Side-chain swaps in a minibinder against a RelE/ParE family toxin

A surface that mixes exposed hydrophobic side chains with charged ones poses two problems for a binder. The greasy groups need covering, while any charged group that loses its water in the process needs a new partner. The site considered here, on a type II toxin-antitoxin system RelE/ParE family toxin from Synechococcales, is such a surface, and the starting design is a minibinder of 83 residues that meets it with two helices. All structures and changes in binding described below are computed, and none has been measured.

Target sequence: MDIRLLDAARDDLRNGWIFYERQLVGLGDRFLDAIEADVRFLSLYAGIHSKVDGFHRLLIRRFPFALYYLVEEERIDIYAILDCRRDPLLIRSRLQTDRPNP

Starting binder sequence: GEEERKRLDKAYDEALDALEAIRDRVRAPLAKLIILVKESNLSPGEKFRIIKEIVRIDEIVSDELDEPQEVIDEVYEEIKRAL

Structure prediction before any mutation:
Amino acid sequence: MDIRLLDAARDDLRNGWIFYERQLVGLGDRFLDAIEADVRFLSLYAGIHSKVDGFHRLLIRRFPFALYYLVEEERIDIYAILDCRRDPLLIRSRLQTDRPNP
Amino acid sequence: GEEERKRLDKAYDEALDALEAIRDRVRAPLAKLIILVKESNLSPGEKFRIIKEIVRIDEIVSDELDEPQEVIDEVYEEIKRAL
Repeated sequence: MDIRLLDAARDDLRNGWIFYERQLVGLGDRFLDAIEADVRFLSLYAGIHSKVDGFHRLLIRRFPFALYYLVEEERIDIYAILDCRRDPLLIRSRLQTDRPNP
Repeated sequence: GEEERKRLDKAYDEALDALEAIRDRVRAPLAKLIILVKESNLSPGEKFRIIKEIVRIDEIVSDELDEPQEVIDEVYEEIKRAL
């Protein structure tokens, strides 16, 4: 199953890397590696999680982030990778803006 | 000093690597089980139920690694402050 990161999700990864790398050299890379590992495993079973605000949600292990995705035939489209501690209204707004038409 | 800090950072990285290795070792057979279920003659409903339990095992292992991770982080920070 193919993985596609939408532009906003790609920005989310970059911002997360910067945030953790500033705390400790190499921690940003661990953040990216954790997400990659979880996404690789997700590719085997994607879509079984219930949807939140119209998206499937995957809780990233080891970091307080959630990944929001949809399954389009044989492709996983990742729309957002957001800190779970953020304002829920901001998260909802972000997902509504990036949602594709059905 | 600098040499002591480098040794600490290396030990921390190795401890984190050890935790990730545990998760990777568990995930390998779980991935094989998911593939076997997907290739089976089971009904779609049966496949979904079994895969959900396999994914639950992965979640449990990840949750159990949280506490050791917290201890490693606390020890790292404590030693770092003393340097």

The target offers a helical hydrophobic patch of Phe41, Leu44 and Tyr45, with Ile48 and His49 in the following loop. Another loop presents Leu24, and the site's charges include Arg30, Asp38, Arg61 and Arg62. On the binder's first helix, Leu30 and Ile34 cover the hydrophobic patch, Arg23 and Arg27 pair with target Asp38, and Asp13 and Asp17 pair with target Arg30. The second helix reaches target Tyr45, Ile48, Arg61 and Arg62. Every swap is in the binder, and each mutant is built on and compared with the running best, initially the starting design.

The first mutant changes Phe48 to Arg and Ser62 to Gly, both on the second helix, and predicted affinity rises. Phe48 simply rests against target Ile48, whereas arginine keeps that contact and adds a hydrogen bond to the same residue's backbone. Gly62 gives up most of the serine's contact with target Arg61, and binder Lys52 now touches target Ile48. Arginine's long stem and polar tip plausibly suit a loop that offers both a greasy side chain and exposed backbone, though the two swaps cannot be credited separately. This mutant becomes the running best.

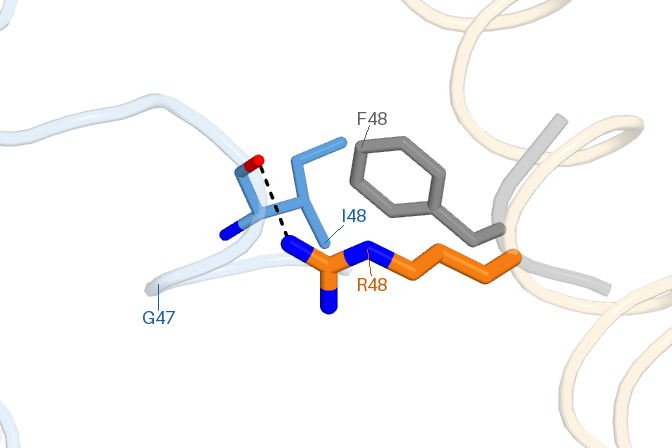
Phe48 to Arg beside target Gly47 and Ile48, with the old side chain in gray, the new one in orange and target residues in blue. Each close-up shows one of several predicted models, with close polar atoms joined by dashes; the discussion ignores those that don't recur across predictions.

Changing Glu20 to Asp on the first helix leaves predicted affinity about the same. The glutamate forms a salt bridge with target Arg62, and the shorter aspartate pairs with both Arg62 and Arg30 of the target. An extra salt bridge may be worth little when its partners are already well served by water. The running best keeps Glu20.

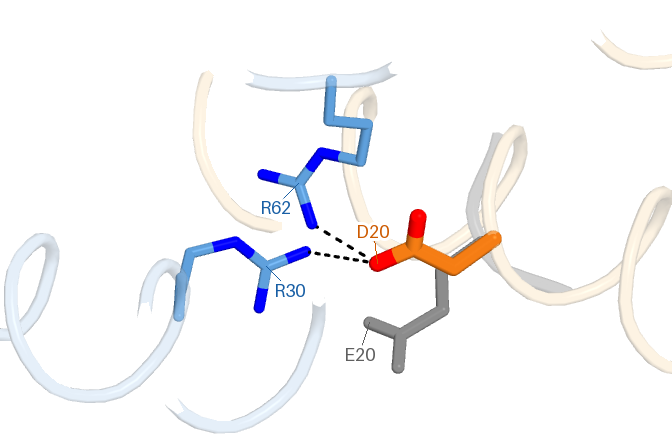
Glu20 to Asp, with target Arg30 and Arg62.

Glu20 to Lys reverses the charge at that position, and predicted affinity again holds steady. The salt bridge is gone and the lysine only grazes target Arg62, while binder Arg48 loses its backbone hydrogen bond. Together with the aspartate result, this suggests that charge pairing at position 20 contributes little. The swap is not kept.

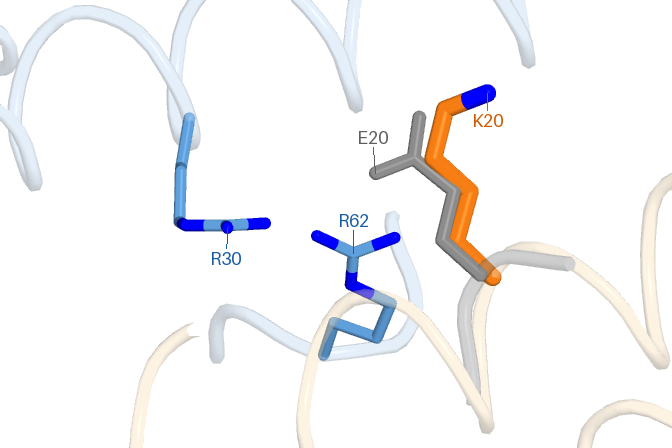
Glu20 to Lys, with target Arg30 and Arg62.

With Leu30 to Ile and Ile34 to Arg, predicted affinity falls sharply. In the running best, both first-helix residues lie against target Phe41, and Ile34 also covers target Leu44. The mutant cannot be placed reliably on the target, so it has no new contacts to read. A charge on a hydrophobic patch is a likely cost, but the altered branching at position 30 may matter too. Both swaps are dropped.

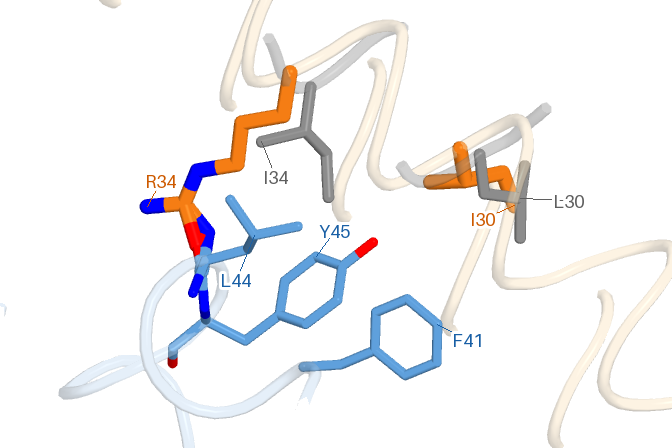
Ile34 to Arg and Leu30 to Ile, with target Phe41, Leu44 and Tyr45.

Ile34 to Ala, made alone, is expected to reduce affinity greatly. Once more, no dependable bound arrangement emerges. Alanine adds no charge and is comfortable in a helix, so the likely trouble is that its methyl group cannot cover target Phe41 and Leu44 as isoleucine does. Position 34 appears to need hydrophobic bulk, and Ile34 stays.

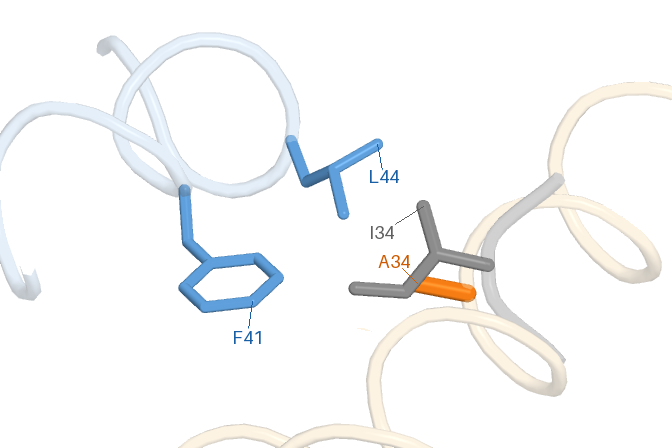
Ile34 to Ala, with target Phe41 and Leu44.

The next mutant combines Ala31 to Lys with Arg48 to Ile, and predicted affinity falls. On the first helix, Ala31 hardly reaches target Phe41 and Leu44, while lysine lies against both. The isoleucine at binder position 48 has no lasting contact, giving up the arginine's hold on target Ile48. Either that loss or a charge beside the hydrophobic patch could be responsible, and neither swap is carried forward.

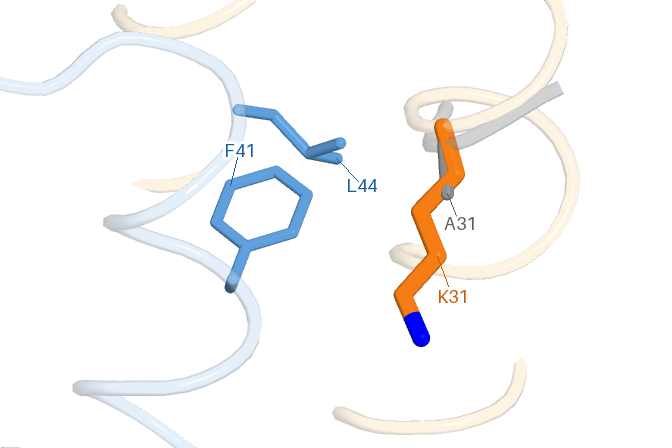
Ala31 to Lys, with target Phe41 and Leu44.

Arg27 to Tyr together with Arg48 to Leu makes predicted affinity fall steeply. Binder Arg27 ordinarily forms a salt bridge with target Asp38, donates a hydrogen bond to the backbone of target Ala37 and leans on target Phe41. Tyrosine cannot supply the charge, and leucine's side chain cannot replace the hydrogen bond of Arg48. These are inferences from the old contacts, because the mutant's position on the target is too uncertain to interpret. The running best is unchanged.

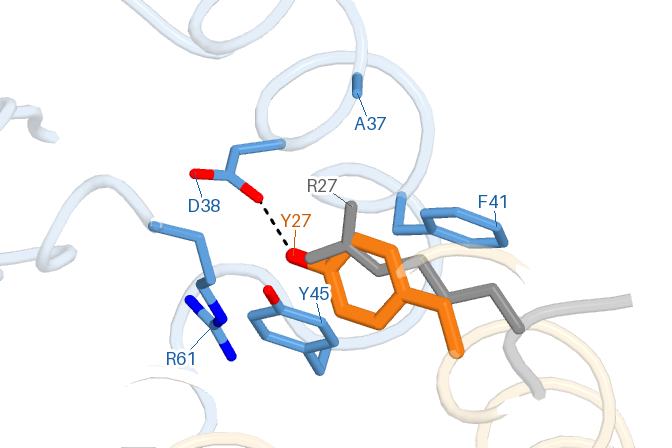
Arg27 to Tyr, with target Ala37, Asp38, Phe41, Tyr45 and Arg61.

Asp13 to Leu, on the first helix, is expected to enhance affinity. The aspartate makes a salt bridge and a hydrogen bond with target Arg30, whereas leucine nestles among target Leu24, Gly26, Leu27 and Arg30. Elsewhere, binder Gln69 gains a hydrogen bond to the backbone of target Arg62, while binder Leu16 and Arg48 let go of target Arg30 and Ile48, respectively. The surroundings of position 13 are largely nonpolar despite the nearby arginine, and covering them seems to be worth more than the ion pair. Leu13 joins the running best.

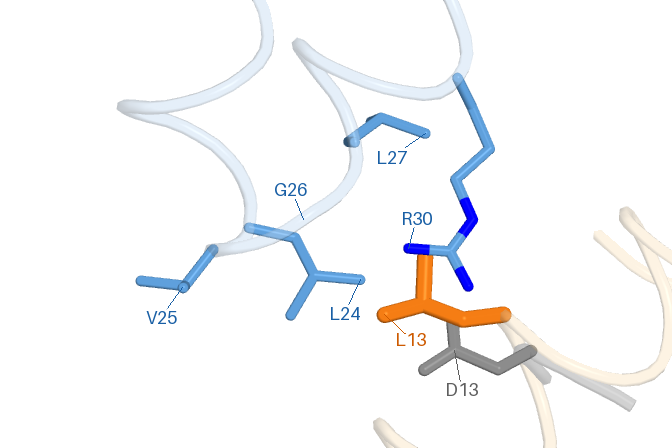
Asp13 to Leu, with target Leu24, Val25, Gly26, Leu27 and Arg30.

Glu20 to Asp returns alongside Asp58 to Ser, with no real change in predicted affinity. Asp20 adds a salt bridge to target Arg62, which Glu20 merely touches in this background. On the second helix, serine meets target Phe41 just as Asp58 does, so that contact apparently needs no charge. Neither swap is adopted.

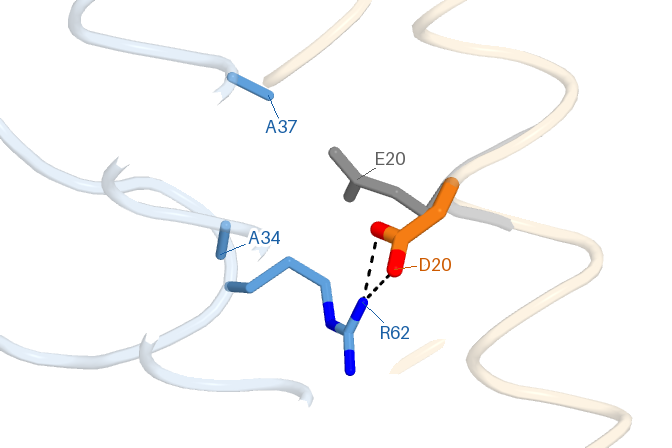
Glu20 to Asp, with target Ala34, Ala37 and Arg62.

When Asp9 to Trp is paired with Asp17 to Gln on the first helix, predicted affinity falls a long way. Tryptophan keeps the aspartate's contact with target Leu24, reaches target Val25 and hydrogen bonds to its backbone. However, Gln17 loses the salt bridge to target Arg30, and binder Leu13 comes away from target Leu24 and Leu27. The large ring may crowd the leucine out of place, the lost salt bridge may be costly, or both. The pair is discarded.

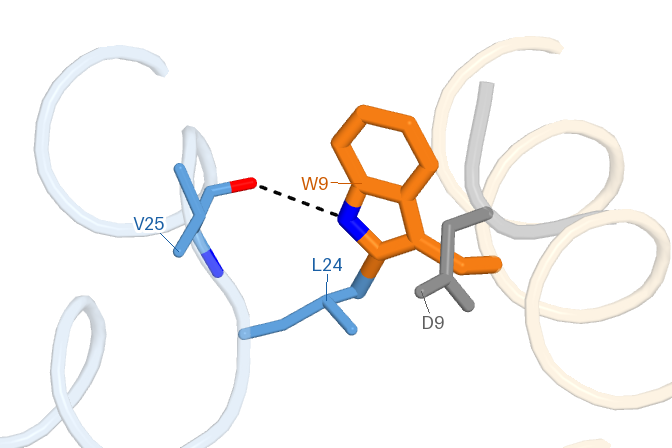
Asp9 to Trp, with target Leu24 and Val25.

Leu13 to Trp with Glu20 to Gln is expected to reduce affinity. Tryptophan touches the same target residues as leucine, and Gln20 hydrogen bonds to target Arg62. At target Leu24, binder Asp9 loses contact and binder Tyr76 gains it. The contacts do not clearly explain the decline, although the tolerance of position 20 so far suggests that tryptophan may fit less well. The running best retains Leu13 and Glu20.

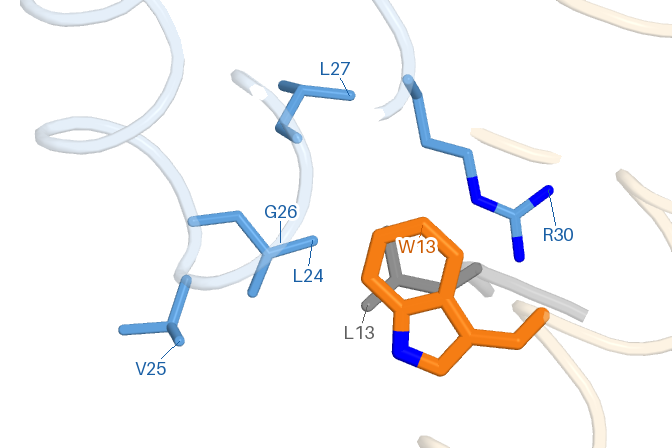
Leu13 to Trp, with target Leu24, Val25, Gly26, Leu27 and Arg30.

After Leu13 to Phe and Asp17 to Glu, predicted affinity is essentially level. Phenylalanine preserves the leucine's contacts with target Leu24, Gly26, Leu27 and Arg30. The longer Glu17 loses the salt bridge to target Arg30, but binder Glu20 takes one up, which may compensate. A medium-sized nonpolar ring thus seems acceptable at position 13, though the mutant is not kept.

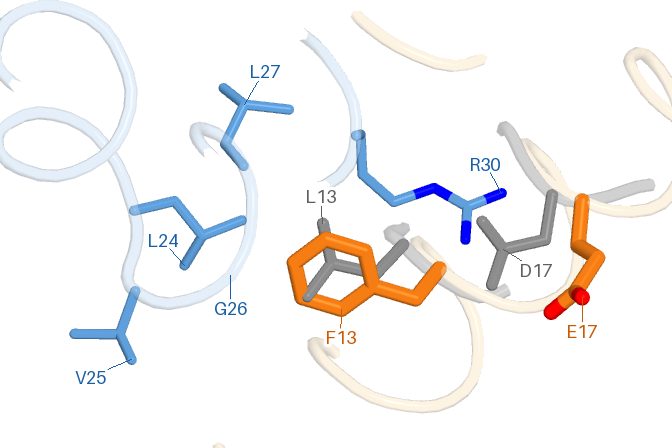
Leu13 to Phe and Asp17 to Glu, with target Leu24, Val25, Gly26, Leu27 and Arg30.

Arg27 to Ile and Lys38 to Leu, both on the first helix, bring a large fall in predicted affinity. Isoleucine still touches target Phe41 but loses the salt bridge to target Asp38 and the hydrogen bond to target Ala37. Leu38 cannot make the lysine's hydrogen bond to the backbone of target Leu44, and binder Asp63 parts from target Arg61. Binder Arg23 pairs with target Asp38 instead, evidently without making up the difference. The edges of the hydrophobic patch seem to need polar partners, and both swaps are dropped.

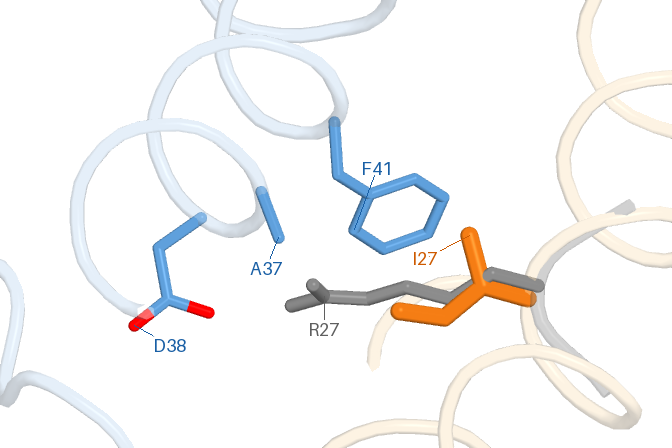
Arg27 to Ile, with target Ala37, Asp38 and Phe41.

Arg7 to Ala makes no appreciable difference to predicted affinity. This position lies early in the first helix, where neither side chain has a persistent contact with the target, so a neutral result fits. The running best keeps Arg7.

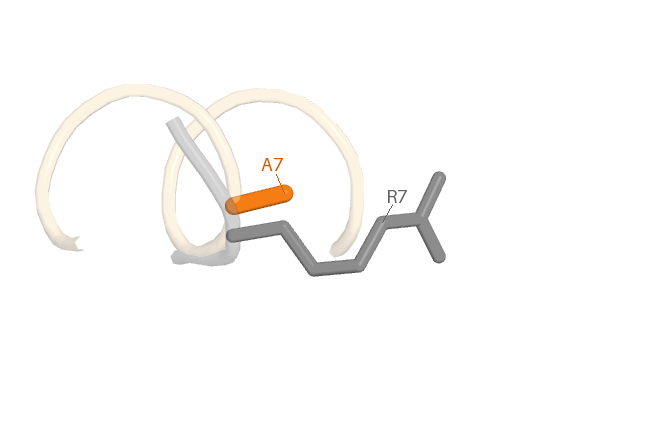
Arg7 to Ala, with no target residue close enough to be drawn.

With Ile34 to Met, predicted affinity stays about where it is. Methionine covers target Phe41 and Leu44 as isoleucine does and extends to target Tyr45. Set beside the alanine result, this suggests that position 34 needs a sizeable hydrophobic side chain more than one exact shape. Isoleucine remains in place.

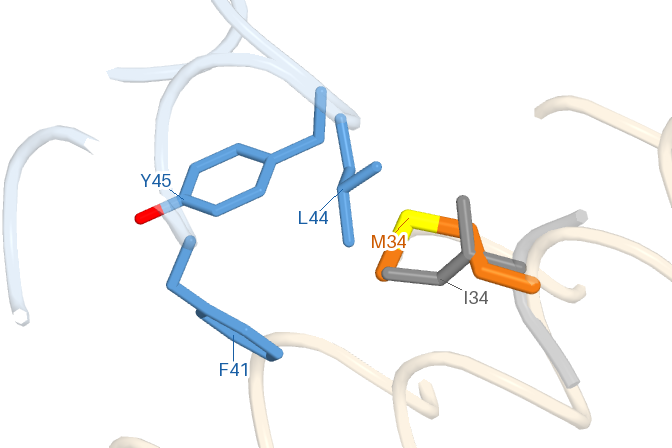
Ile34 to Met, with target Phe41, Leu44 and Tyr45.

Combining Glu20 to Arg with Asp66 to Glu also leaves predicted affinity much the same. Arg20 puts a positive charge close to target Arg62, while Glu66 on the second helix maintains the aspartate's salt bridge to target Arg61. Water may screen the like charges, in keeping with the general tolerance of position 20. Neither swap goes forward.

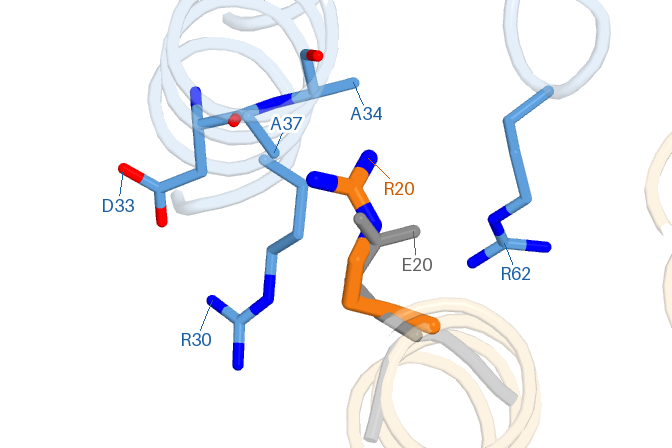
Glu20 to Arg, with target Arg30, Asp33, Ala34, Ala37 and Arg62.

The neighbouring swaps Tyr12 to Leu and Leu13 to Tyr are expected to reduce affinity severely. Leu12 scarcely reaches target Leu24, on which the original tyrosine rests. Tyr13 still touches target Leu24 and Arg30 and hydrogen bonds to the backbone of target Val25, but it loses target Gly26 and Leu27. Poorer coverage of this nonpolar corner is a reasonable explanation, with each swap's share unknown. The mutant is set aside.

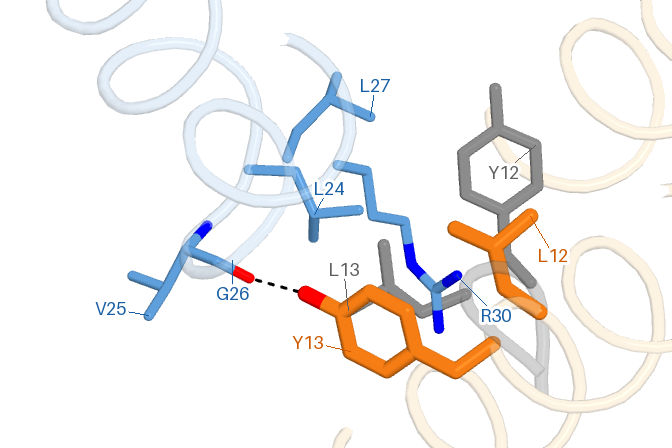
Leu13 to Tyr and Tyr12 to Leu, with target Leu24, Val25, Gly26, Leu27 and Arg30.

Asp24 to Ala and Asp66 to Ala come together, one on each helix, and predicted affinity rises. Binder position 24 has no stable target contact before or after. Ala66 gives up the salt bridge to target Arg61, and binder Arg27 loses its hydrogen bond to target Ala37, so the contacts do not explain the gain. Alanine favors helices more than aspartate does and may steady the binder, but that is conjecture. Both swaps enter the running best.

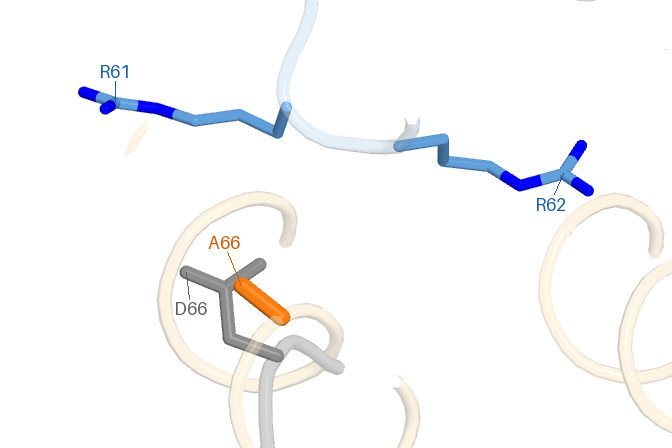
Asp66 to Ala, with target Arg61 and Arg62.

With Arg27 to Leu and Val55 to Phe, predicted affinity falls heavily. On the second helix, Val55 touches target Tyr45 and His49, and phenylalanine adds target Phe41, Leu42 and Ile48. The leucine keeps contact with target Phe41 but loses the salt bridge to target Asp38, which binder Arg23 again picks up. The ring might overfill its space, yet every mutant lacking Arg27 fares far worse, which points toward the missing arginine. Neither swap is kept.

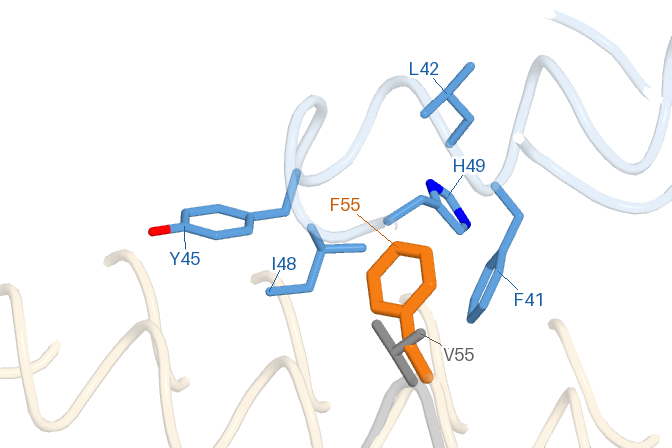
Val55 to Phe, with target Phe41, Leu42, Tyr45, Ile48 and His49.

The best design overall carries Asp13 to Leu, Asp24 to Ala, Phe48 to Arg, Ser62 to Gly and Asp66 to Ala. Its predicted affinity is far above that of the starting design, and its interface is modelled with confidence.

Final binder sequence: GEEERKRLDKAYLEALDALEAIRARVRAPLAKLIILVKESNLSPGEKRRIIKEIVRIDEIVGDELAEPQEVIDEVYEEIKRAL

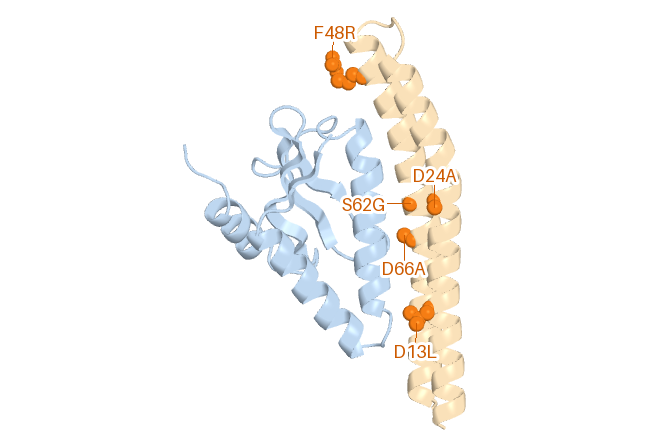
The whole final complex, with the target in pale blue, the binder in pale orange and the side chains that differ from the start as orange spheres.

The predictions favor a binder that covers both nonpolar areas of this target with moderately large hydrophobic side chains. The clearest evidence comes from single swaps: leucine at position 13 suits the corner around target Leu24 and Leu27, and isoleucine or methionine at position 34 suits target Phe41 and Leu44. Binder Tyr12, Leu30 and Val55 complete that cover. Around it, the predictions favor Arg27 against target Asp38 and Phe41, Asp17 against target Arg30, Lys38 at the backbone of target Leu44 and Arg48 beside target Ile48, although these preferences all rest on paired swaps. Position 20 accepts either charge, and the salt bridge from position 66 appears dispensable.

The changes to avoid are shrinking position 34 and, on the evidence of pairs, putting a charge there, replacing Arg27 with an uncharged residue, or introducing tryptophan or tyrosine at the tested positions beside the target's Leu24 loop. Added contacts alone are a poor guide, since several mutants gain them while predicted affinity falls.